# Side-chain replacements in a minibinder against ribosomal protein uL24

The target is uL24, a protein of the large ribosomal subunit of Escherichia coli. The site spans several strands and adjoining loops, mixing hydrophobic side chains with basic and polar ones. The binder is a helical protein of 92 residues. All structures and binding effects described here are computed predictions, not measurements.

Target sequence: AAKIRRDDEVIVLTGKDKGKRGKVKNVLSSGKVIVEGINLVKKHQKPVPALNQPGGIVEKEAAIQVSNVAIFNAATGKADRVGFRFEDGKKVRFFKSNSETIK

Starting binder sequence: GGPVYEKEVAKAVFGPVLDDIIEDMANRTRRKIRRAKRKGKKISFDKAYDEVFEDISDQLRPMAPNATEEQWERFKKAFRPFARELVRKKLQ

The two are predicted to dock like this:
Amino acid sequence: AAKIRRDDEVIVLTGKDKGKRGKVKNVLSSGKVIVEGINLVKKHQKPVPALNQPGGIVEKEAAIQVSNVAIFNAATGKADRVGFRFEDGKKVRFFKSNSETIK
Amino acid sequence: GGPVYEKEVAKAVFGPVLDDIIEDMANRTRRKIRRAKRKGKKISFDKAYDEVFEDISDQLRPMAPNATEEQWERFKKAFRPFARELVRKKLQ
């Protein structure tokens, strides 16, 4: 079972974005994630009028290793770890620090 | 357009993560084929790929935030066969 899923709030543990938080946009089977606002790289973007995408120099997220992020626990305001347990016959994730279920 | 045009458009939409997306689809397609083989069944590459593409395409929508739904669907129609060939190469 995956510890980090799309739409989770995560916090970056290391590197240039250490301490920043963001929502997971994609989880890749290669062990990487794409996190909103994190690991931004500059790119000369060609316009794509068919998608209303303007051209120019933009910043876009590059993927980062999932090991470089941790789930963010809003109740405690800190990075946390993911545990698994069963609730009503369904395997659910929970925050290890306070045992709250991760929705 | 041809393959070069689809590549340039895909790079403009997905930026630095295009290769990561292709590899993810390849990994998922390979896994689907291997799982079927372990069960004594056969699934074609094209069927496995199409199932993977359908599963992932909704996750890709946020990559074109300015597109209307109609524009996005048109893009997906072009992207599906382009990405298929890249995934096929990775499985070879």
């Amino acid at each position: 079972a995956a510890k980090i899923r799309r739409d989770d709030e995560v916090i970056v543990l290391t590197g240039k974005d250490k301490g920043k938080r963001g929502k997971v946009k994609n989880v890749l089977s290669s062990g990487k994630v794409i996190v909103e606002g994190i690991n931004l790289v500059k790119k000369h973007q060609k316009p794509v009028p068919a998608l209303n995408q303007p051209g120019g120099i933009v910043e876009k997220e590059a993927a980062i290793q999932v090991s470089n992020v941790a789930i963010f626990n809003a109740a405690t305001g800190k990075a946390d770890r993911v545990g698994f347990r069963f609730e009503d016959g369904k395997k659910v994730r929970f925050f290890k620090s306070n045992s709250e279920t991760i929705k | 357009g041809g393959p070069v045009y689809e590549k340039e458009v895909a790079k403009a939409v997905f930026g630095p993560v295009l290769d990561d997306i292709i590899e993810d689809m390849a990994n998922r397609t390979r896994r689907k084929i291997r799982r079927a083989k372990r069960k004594g069944k056969k699934i074609s590459f094209d069927k496995a790929y199409d199932e993977v593409f359908e599963d992932i395409s909704d996750q890709l929508r946020p990559m074109a935030p300015n597109a209307t739904e109609e524009q996005w669907e048109r893009f997906k129609k072009a992207f599906r066969p382009f990405a298929r060939e890249l995934v096929r190469k990775k499985l070879q």

Each step makes the binder replacements named in its heading and compares the result with the baseline, the best design up to that point.

## Step 1: phenylalanine 53 to histidine and methionine 63 to phenylalanine

Both positions lie in the binder's third helix. Phe53 has no steady target contact, and Met63 only grazes target Asn26. The pair is predicted to make binding stronger and enters the baseline.

His53 stays off the interface, while Phe63 packs against target Lys25, Asn26 and Ile34. Binder Ala12 gains packing with target Gln45, and binder Glu8 loses its salt bridge to target Lys46. The aromatic ring plausibly covers this patch better than methionine, but this step cannot separate the two replacements.

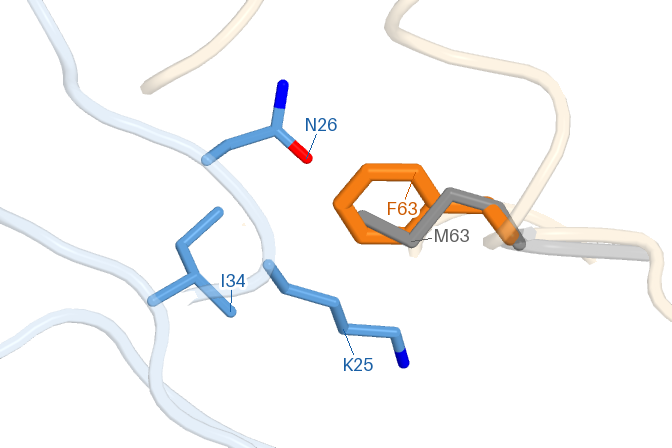
Methionine 63 to phenylalanine, with the old side chain in gray, the new one in orange and target Lys25, Asn26 and Ile34 in blue. These views use one predicted model apiece and draw its polar contacts as dashes; the discussion ignores those that don't recur across predictions.

## Step 2: glutamine 59 to asparagine

Gln59, in the third helix, packs against target Arg6. The prediction flags a possible affinity gain, and Asn59 is carried forward.

Asparagine keeps the packing and adds a hydrogen bond to Arg6. Being one methylene shorter probably places its amide better for the arginine.

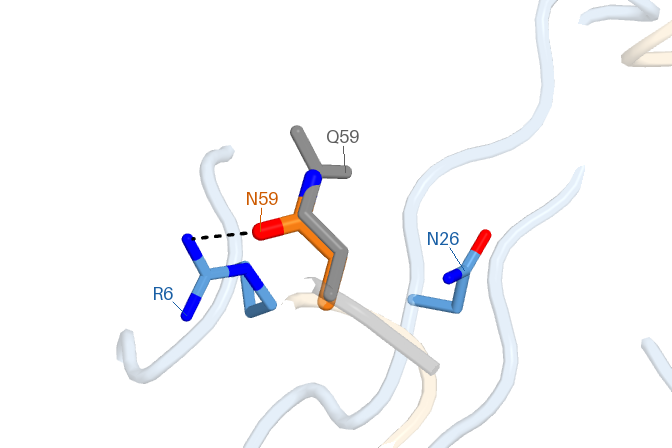
Glutamine 59 to asparagine, with target Arg6 and Asn26.

## Step 3: proline 16 to arginine and arginine 31 to glutamate

Pro16, in the loop after the first helix, packs against target Lys60 and Ala62. Arg31, in the second helix, brushes target Ser29. The modelled complex is likely far looser than the baseline's, and both replacements are dropped.

Arg16 merely skims target Val41, and Glu31 has no steady contact. Binder Val17 loses target Ala62 and Ala63, and binder Phe63 loses target Lys25. A long cation may fit poorly among the target's lysines, although Glu31 could also contribute.

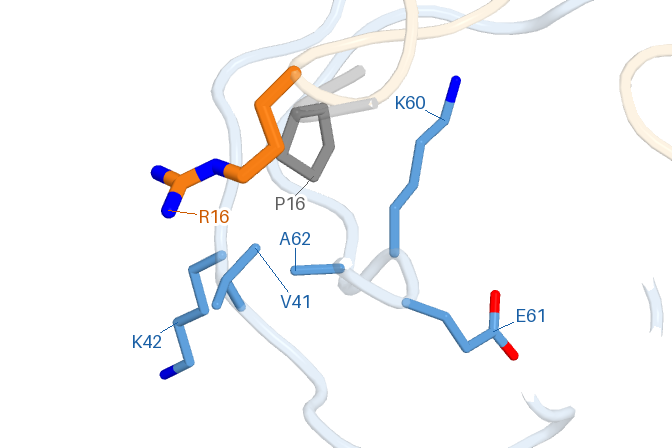
Proline 16 to arginine, with target Val41, Lys42, Lys60, Glu61 and Ala62.

## Step 4: glutamate 54 to aspartate

Glu54, in the third helix, has no steady target contact. The replacement is annotated as roughly neutral for predicted affinity and is not retained. Asp54 preserves the charge and likewise stays clear of the target, which probably explains the indifference.

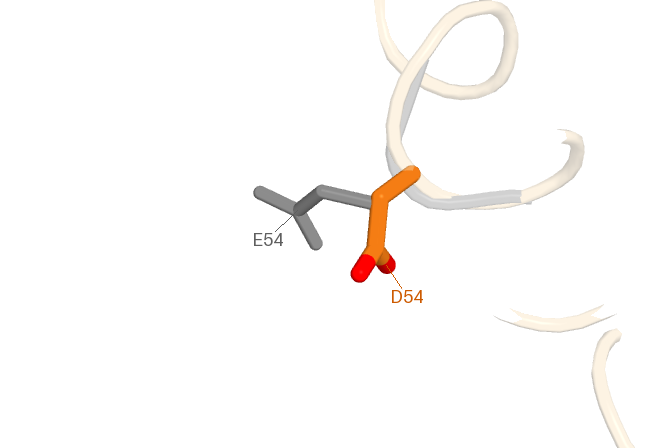
Glutamate 54 to aspartate, with no target residue near enough to draw.

## Step 5: valine 17 to aspartate and asparagine 59 to glutamine

The binder's loop residue Val17 packs against target Ile34, Ala62 and Ala63, while Asn59 hydrogen-bonds to target Arg6. Predicted binding moves sharply downward, so the baseline stands.

Asp17 makes only glancing contact with target Ile34, Glu61 and Ala63, and neighbouring Pro16 shifts from target Lys60 and Ala62 to Lys43. Gln59 lacks the Arg6 hydrogen bond. A carboxylate probably suits this hydrophobic patch poorly, but undoing step 2 may account for part of the loss.

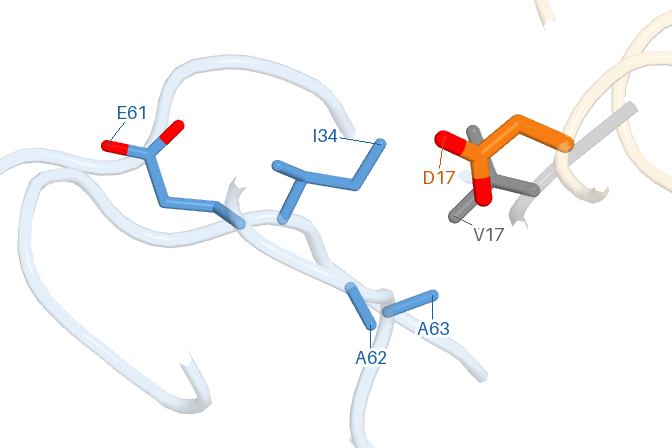
Valine 17 to aspartate, with target Ile34, Glu61, Ala62 and Ala63.

## Step 6: proline 16 to valine

Binder Pro16 rests on target Lys60 and Ala62. Valine is predicted to make binding weaker and is not kept.

Val16 retains only Ala62, and binder Val17 loses target Ala63. Since valine is also small and nonpolar, the result suggests that proline's ring, which restricts the backbone, helps to shape the loop.

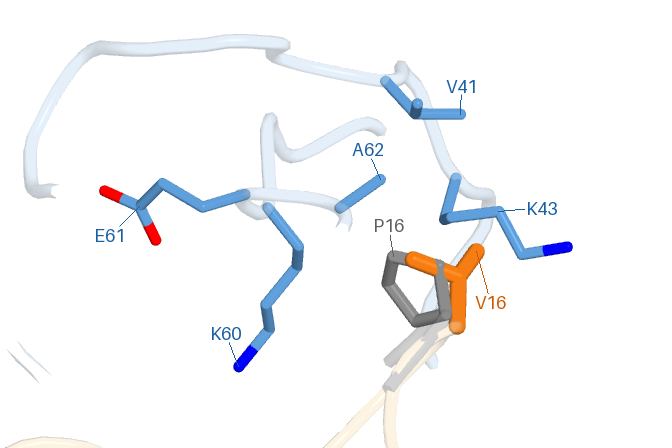
Proline 16 to valine, with target Val41, Lys43, Lys60, Glu61 and Ala62.

## Step 7: arginine 28 to glutamine and threonine 68 to histidine

Arg28, in the second helix, lightly touches target Val27. Thr68, in the loop before the fourth helix, lightly touches target Asn52. The prediction flags a possible affinity loss, and the pair is set aside.

Gln28 has no steady contact, and His68 remains marginal at Asn52. These small differences do not explain the decline.

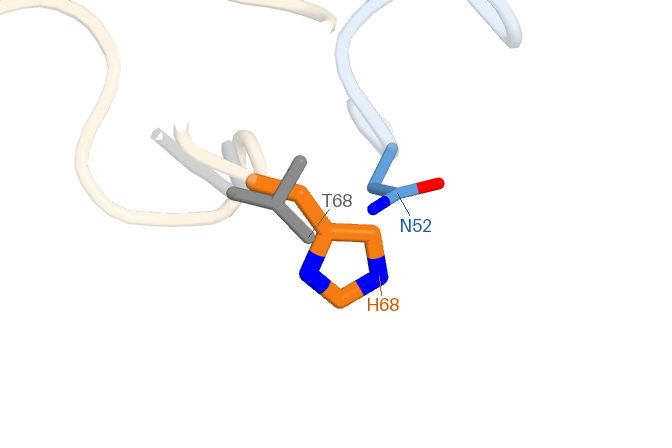
Threonine 68 to histidine, with target Asn52.

## Step 8: valine 9 to arginine and valine 17 to tryptophan

Val9, in the first helix, packs against target Val48, and Val17 against target Ile34, Ala62 and Ala63. The complex is predicted to be much looser than the baseline's, and neither replacement is adopted.

The binder cannot be placed reliably, so its new contacts are unknown. Both replacements put large side chains into compact hydrophobic contacts, and either could obstruct the fit.

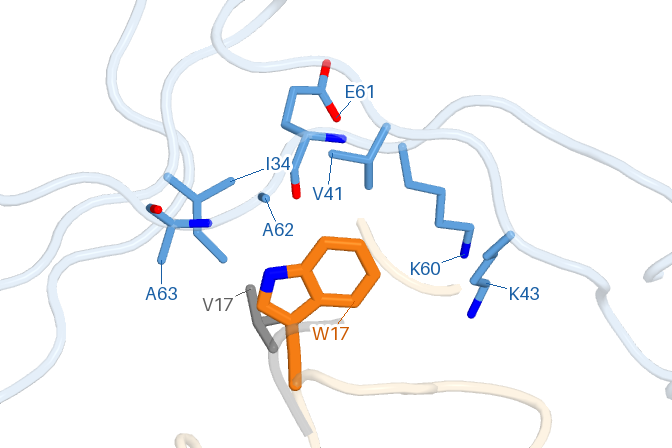
Valine 17 to tryptophan, with nearby target residues including Ile34, Ala62 and Ala63.

## Step 9: proline 16 to lysine

The baseline's Pro16 contacts target Lys60 and Ala62. Lysine is classed as strongly affinity-reducing in the prediction and is discarded.

Lys16 only brushes target Val41 and Lys43. Binder Val17 loses target Ala63, and binder Phe63 loses target Lys25 and Asn26. Losing the ring may disturb the loop, as with valine, while extra length and positive charge beside the target's lysines could explain the larger penalty.

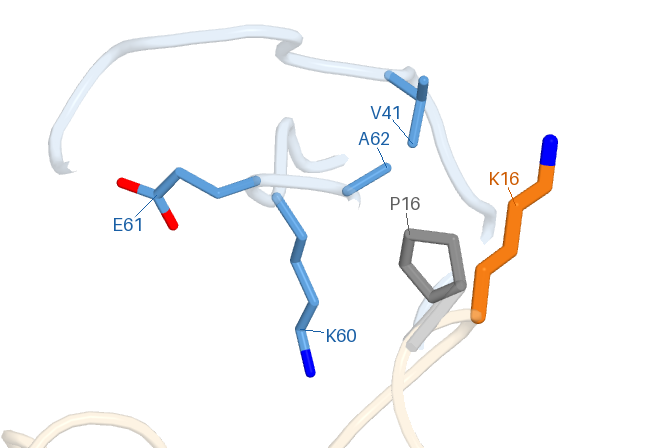
Proline 16 to lysine, with target Val41, Lys60, Glu61 and Ala62.

## Step 10: aspartate 24 to alanine and proline 62 to lysine

Asp24, in the second helix, packs against target Leu28 and hydrogen-bonds to target Ser29, including its backbone. Pro62, in the third helix, grazes target Lys25. Computed binding heads steeply downward, leaving the baseline unchanged.

No dependable binding arrangement emerges. Alanine cannot form the carboxylate's hydrogen bonds, and Lys62 would bring positive charge near target Lys25. Either could be responsible.

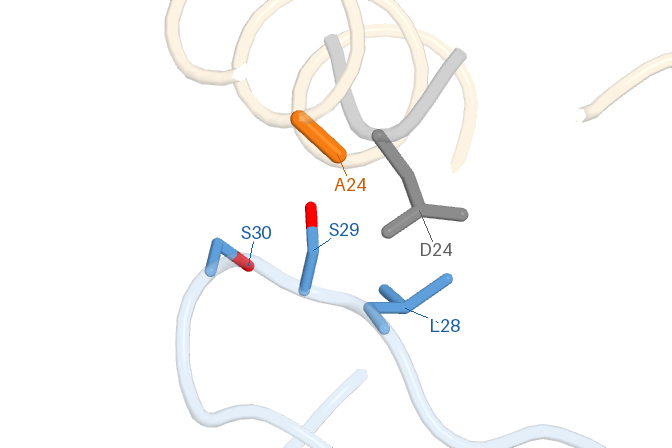
Aspartate 24 to alanine, with target Leu28, Ser29 and Ser30.

## Step 11: valine 17 to isoleucine and asparagine 59 to glutamine

Binder Val17 sits on target Ile34, Ala62 and Ala63, and binder Asn59 engages target Arg6. The pair is expected to make binding much weaker and is not retained.

Ile17 keeps Ile34 and Ala62 but not Ala63, and Gln59 only skims target Arg6 and Asn26. Binder Phe63 loses target Ile34, and recovery of the salt bridge from binder Glu8 to target Lys46 does not compensate. Even one extra methylene may crowd the loop, though its effect is entangled with that of Gln59.

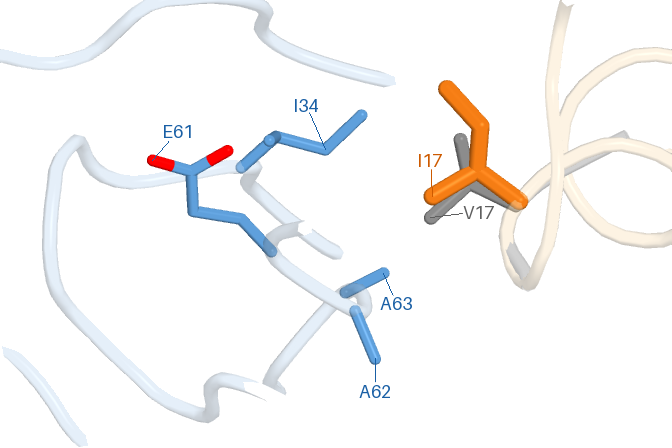
Valine 17 to isoleucine, with target Ile34, Glu61, Ala62 and Ala63.

## Step 12: leucine 18 to tyrosine and glutamate 69 to lysine

Leu18, in the second helix, and Glu69, in the fourth, have no steady target contact. The prediction signals a possible affinity gain, and both replacements join the baseline.

Neither new side chain engages the target. However, binder Arg28 now hydrogen-bonds to the backbone of target Val27 and packs against target Ser29, and binder Asn66 hydrogen-bonds to the backbone of target Asn52. The benefit may be indirect, through a small adjustment of the helices, and cannot be assigned to either replacement.

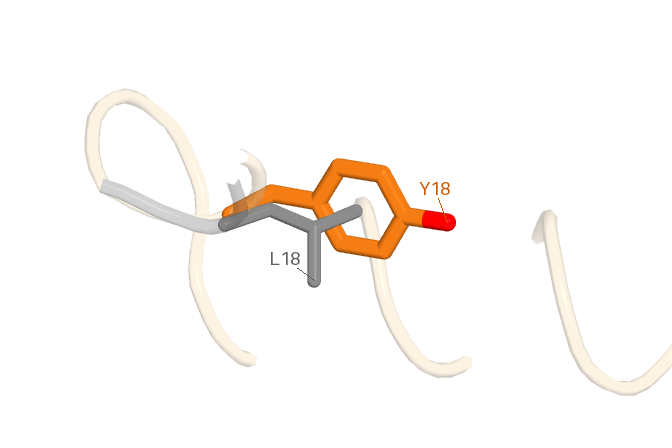
Leucine 18 to tyrosine, with no target residue near enough to draw.

## Step 13: serine 57 to glycine

Ser57, in the third helix, makes no lasting target contact. The modelled complex is likely about as tight as the baseline's, and serine stays. Gly57 is also off the interface, and binder Arg28 loses its packing on target Ser29 at no evident cost.

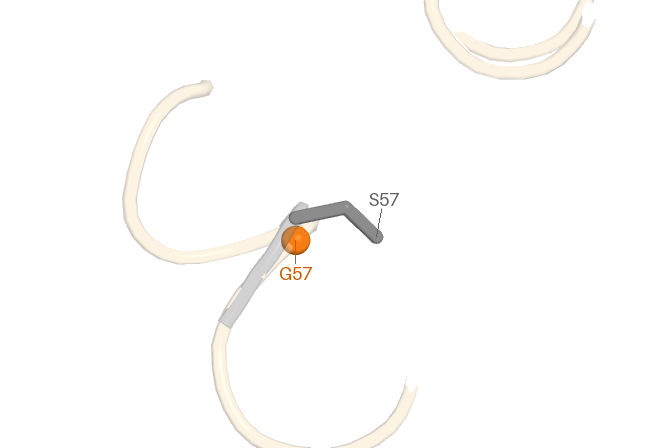
Serine 57 to glycine, with no target residue in range.

## Step 14: valine 17 to proline and asparagine 59 to glutamine

In the current baseline, Val17 packs against target Ile34 and Ala62. Asn59 hydrogen-bonds to target Arg6 and, through its own backbone, to target Asn26. The computed annotation is strongly affinity-reducing, and the pair is dropped.

Pro17 keeps only Ile34, Gln59 loses the Arg6 hydrogen bond, and binder Phe63 loses target Lys25 and Ile34. Binder Val13 gains packing on target Val48 and Leu51, suggesting a shifted fit. A second consecutive proline may distort the loop, but Gln59 again confounds the result.

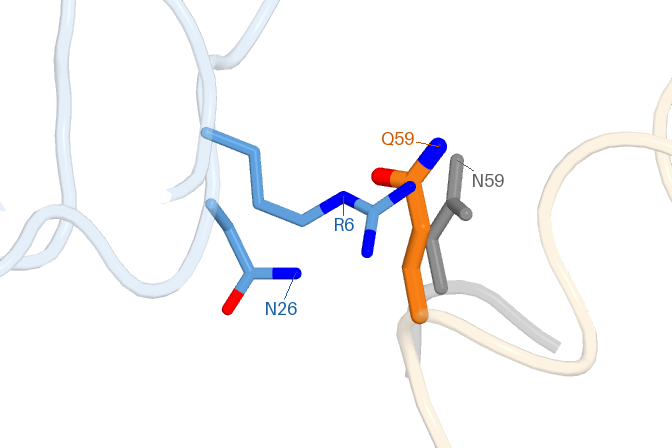
Asparagine 59 to glutamine, with target Arg6 and Asn26.

## Step 15: valine 4 to alanine and serine 57 to glycine

Neither Val4, in the first helix, nor Ser57 contacts the target steadily. Predicted binding shows no clear direction, and the baseline holds. The smaller side chains also lie outside the interface, so trimming them probably removes nothing the target uses.

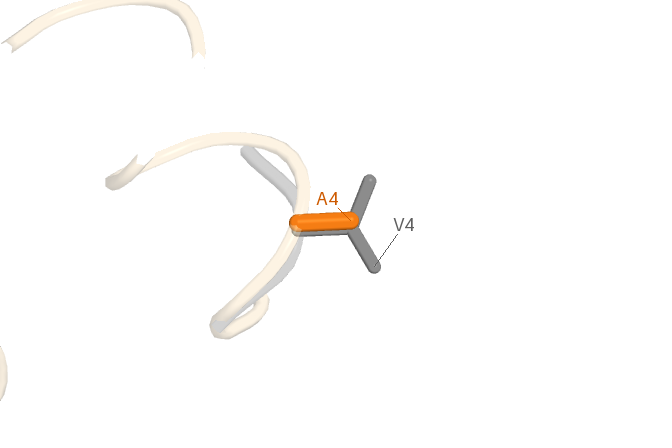
Valine 4 to alanine, with no target residue near enough to draw.

## Step 16: valine 17 to phenylalanine

Binder Val17 lies against target Ile34 and Ala62. Phenylalanine is predicted to make binding far weaker and is not kept.

Phe17 reaches further, adding target Glu61 and Ala63. Yet the backbones of binder Ala12 and Val13 lose their hydrogen bonds to target Lys60, and binder Pro16 loses target Val41. The bulky ring appears to displace the neighbouring backbone, so broader packing at one position comes at the expense of its surroundings.

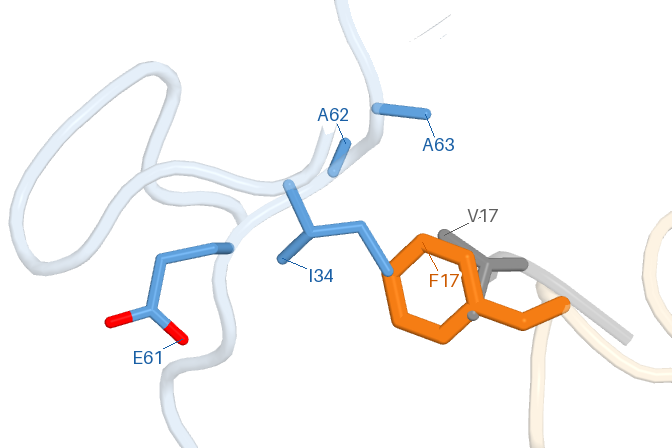
Valine 17 to phenylalanine, with target Ile34, Glu61, Ala62 and Ala63.

## Step 17: valine 4 to alanine and histidine 53 to phenylalanine

Binder Val4 and His53 both lack steady target contacts. The pair is flagged as probably making little difference to predicted affinity and is not adopted.

Ala4 and Phe53 stay off the interface too. Because restoring Phe53 has no apparent cost here, Phe63 is the likelier source of the gain in step 1.

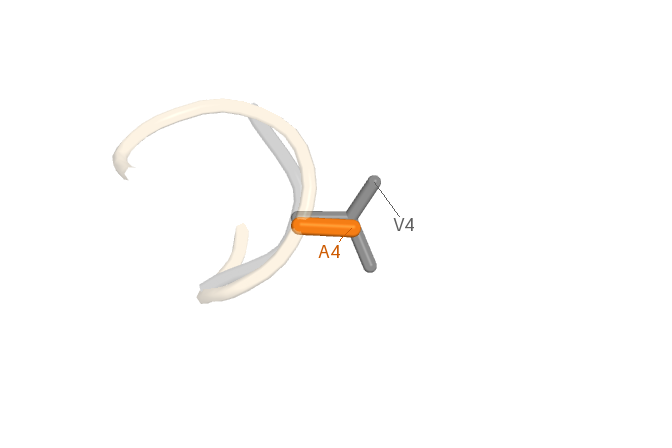
Valine 4 to alanine, with no target residue in range.

## Step 18: valine 4 to alanine and glutamate 54 to aspartate

Binder Val4 and Glu54 have no persistent target partners. The predicted complex is likely no different from the baseline's, which remains in place. Neither shortened side chain gains a contact, consistent with the earlier results at these positions.

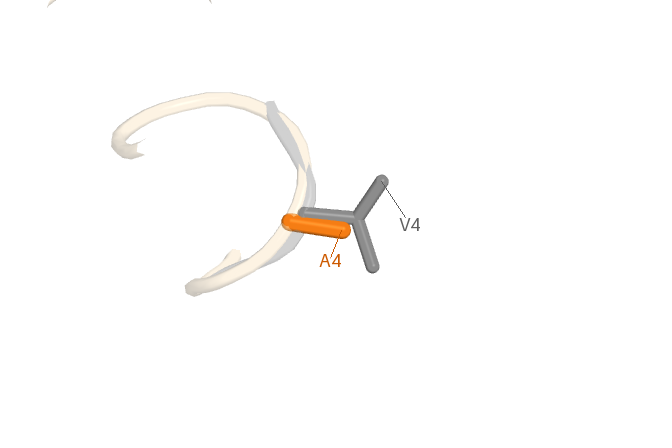
Valine 4 to alanine, with no target residue close by.

## Step 19: glutamate 54 to aspartate

Glu54 still has no steady target contact in the baseline carrying Tyr18 and Lys69. The replacement is computed to be about affinity-neutral, and glutamate stays. Asp54 again forms no lasting contact, so either acid appears acceptable.

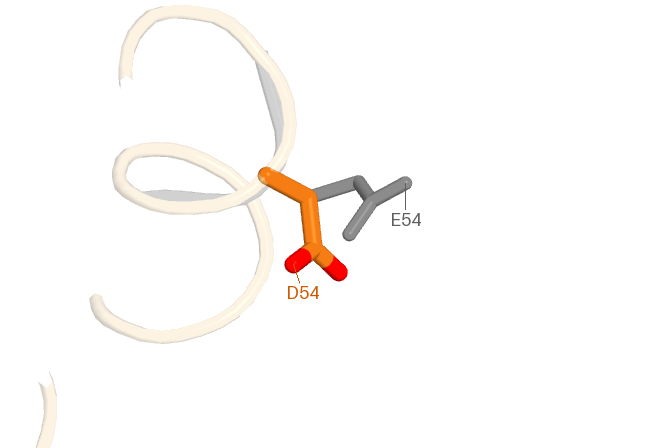
Glutamate 54 to aspartate, with no target residue near enough to draw.

## The final design

The best design is the baseline from step 12, carrying Tyr18, His53, Asn59, Phe63 and Lys69. It is predicted to bind far better than the starting design, with a confidently modelled interface.

Final binder sequence: GGPVYEKEVAKAVFGPVYDDIIEDMANRTRRKIRRAKRKGKKISFDKAYDEVHEDISDNLRPFAPNATKEQWERFKKAFRPFARELVRKKLQ

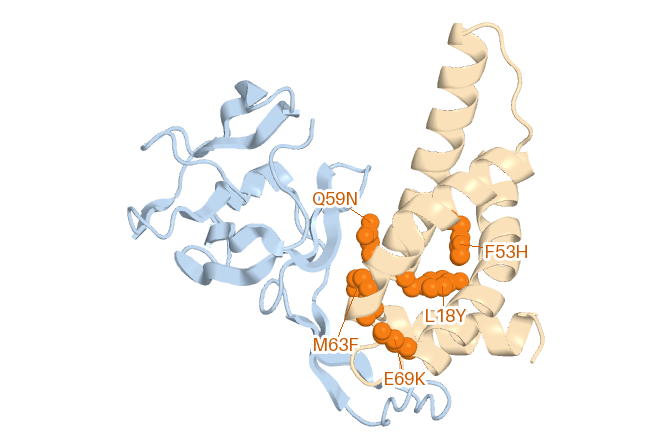
The final complex, with the target in pale blue, the binder in pale orange and side chains that differ from the start as orange spheres.

## What the target wants from a binder

The predictions favor a compact, nonpolar loop, with binder Pro16 on target Val41, Lys60 and Ala62, and binder Val17 on target Ile34 and Ala62. Beside it, the backbones of binder Ala12 and Val13 hydrogen-bond to target Lys60. In the third helix, they favor a short amide at position 59 for target Arg6, and probably an aromatic ring at position 63 over target Lys25, Asn26 and Ile34.

The second helix supplies acids, with Asp20 pairing with target Lys32 and Asp24 bonding to target Ser29, supported by binder Asn27 and Arg28. Binder Asn66, Ala67, Gln71 and Phe75 hold the target's loop from Ala50 to Asn52 through hydrogen bonds and packing. None of these residues is tested alone, so their roles rest mainly on modelled contacts.

The predictions disfavor replacing Pro16, especially with a long cation, and lengthening Asn59 to glutamine. Every alternative tried at position 17 accompanies a large predicted loss, although only phenylalanine is tested alone. Binder positions 4, 53, 54 and 57 tolerate the replacements tried, while the pair at 18 and 69 suggests that residues outside the interface can still influence the fit.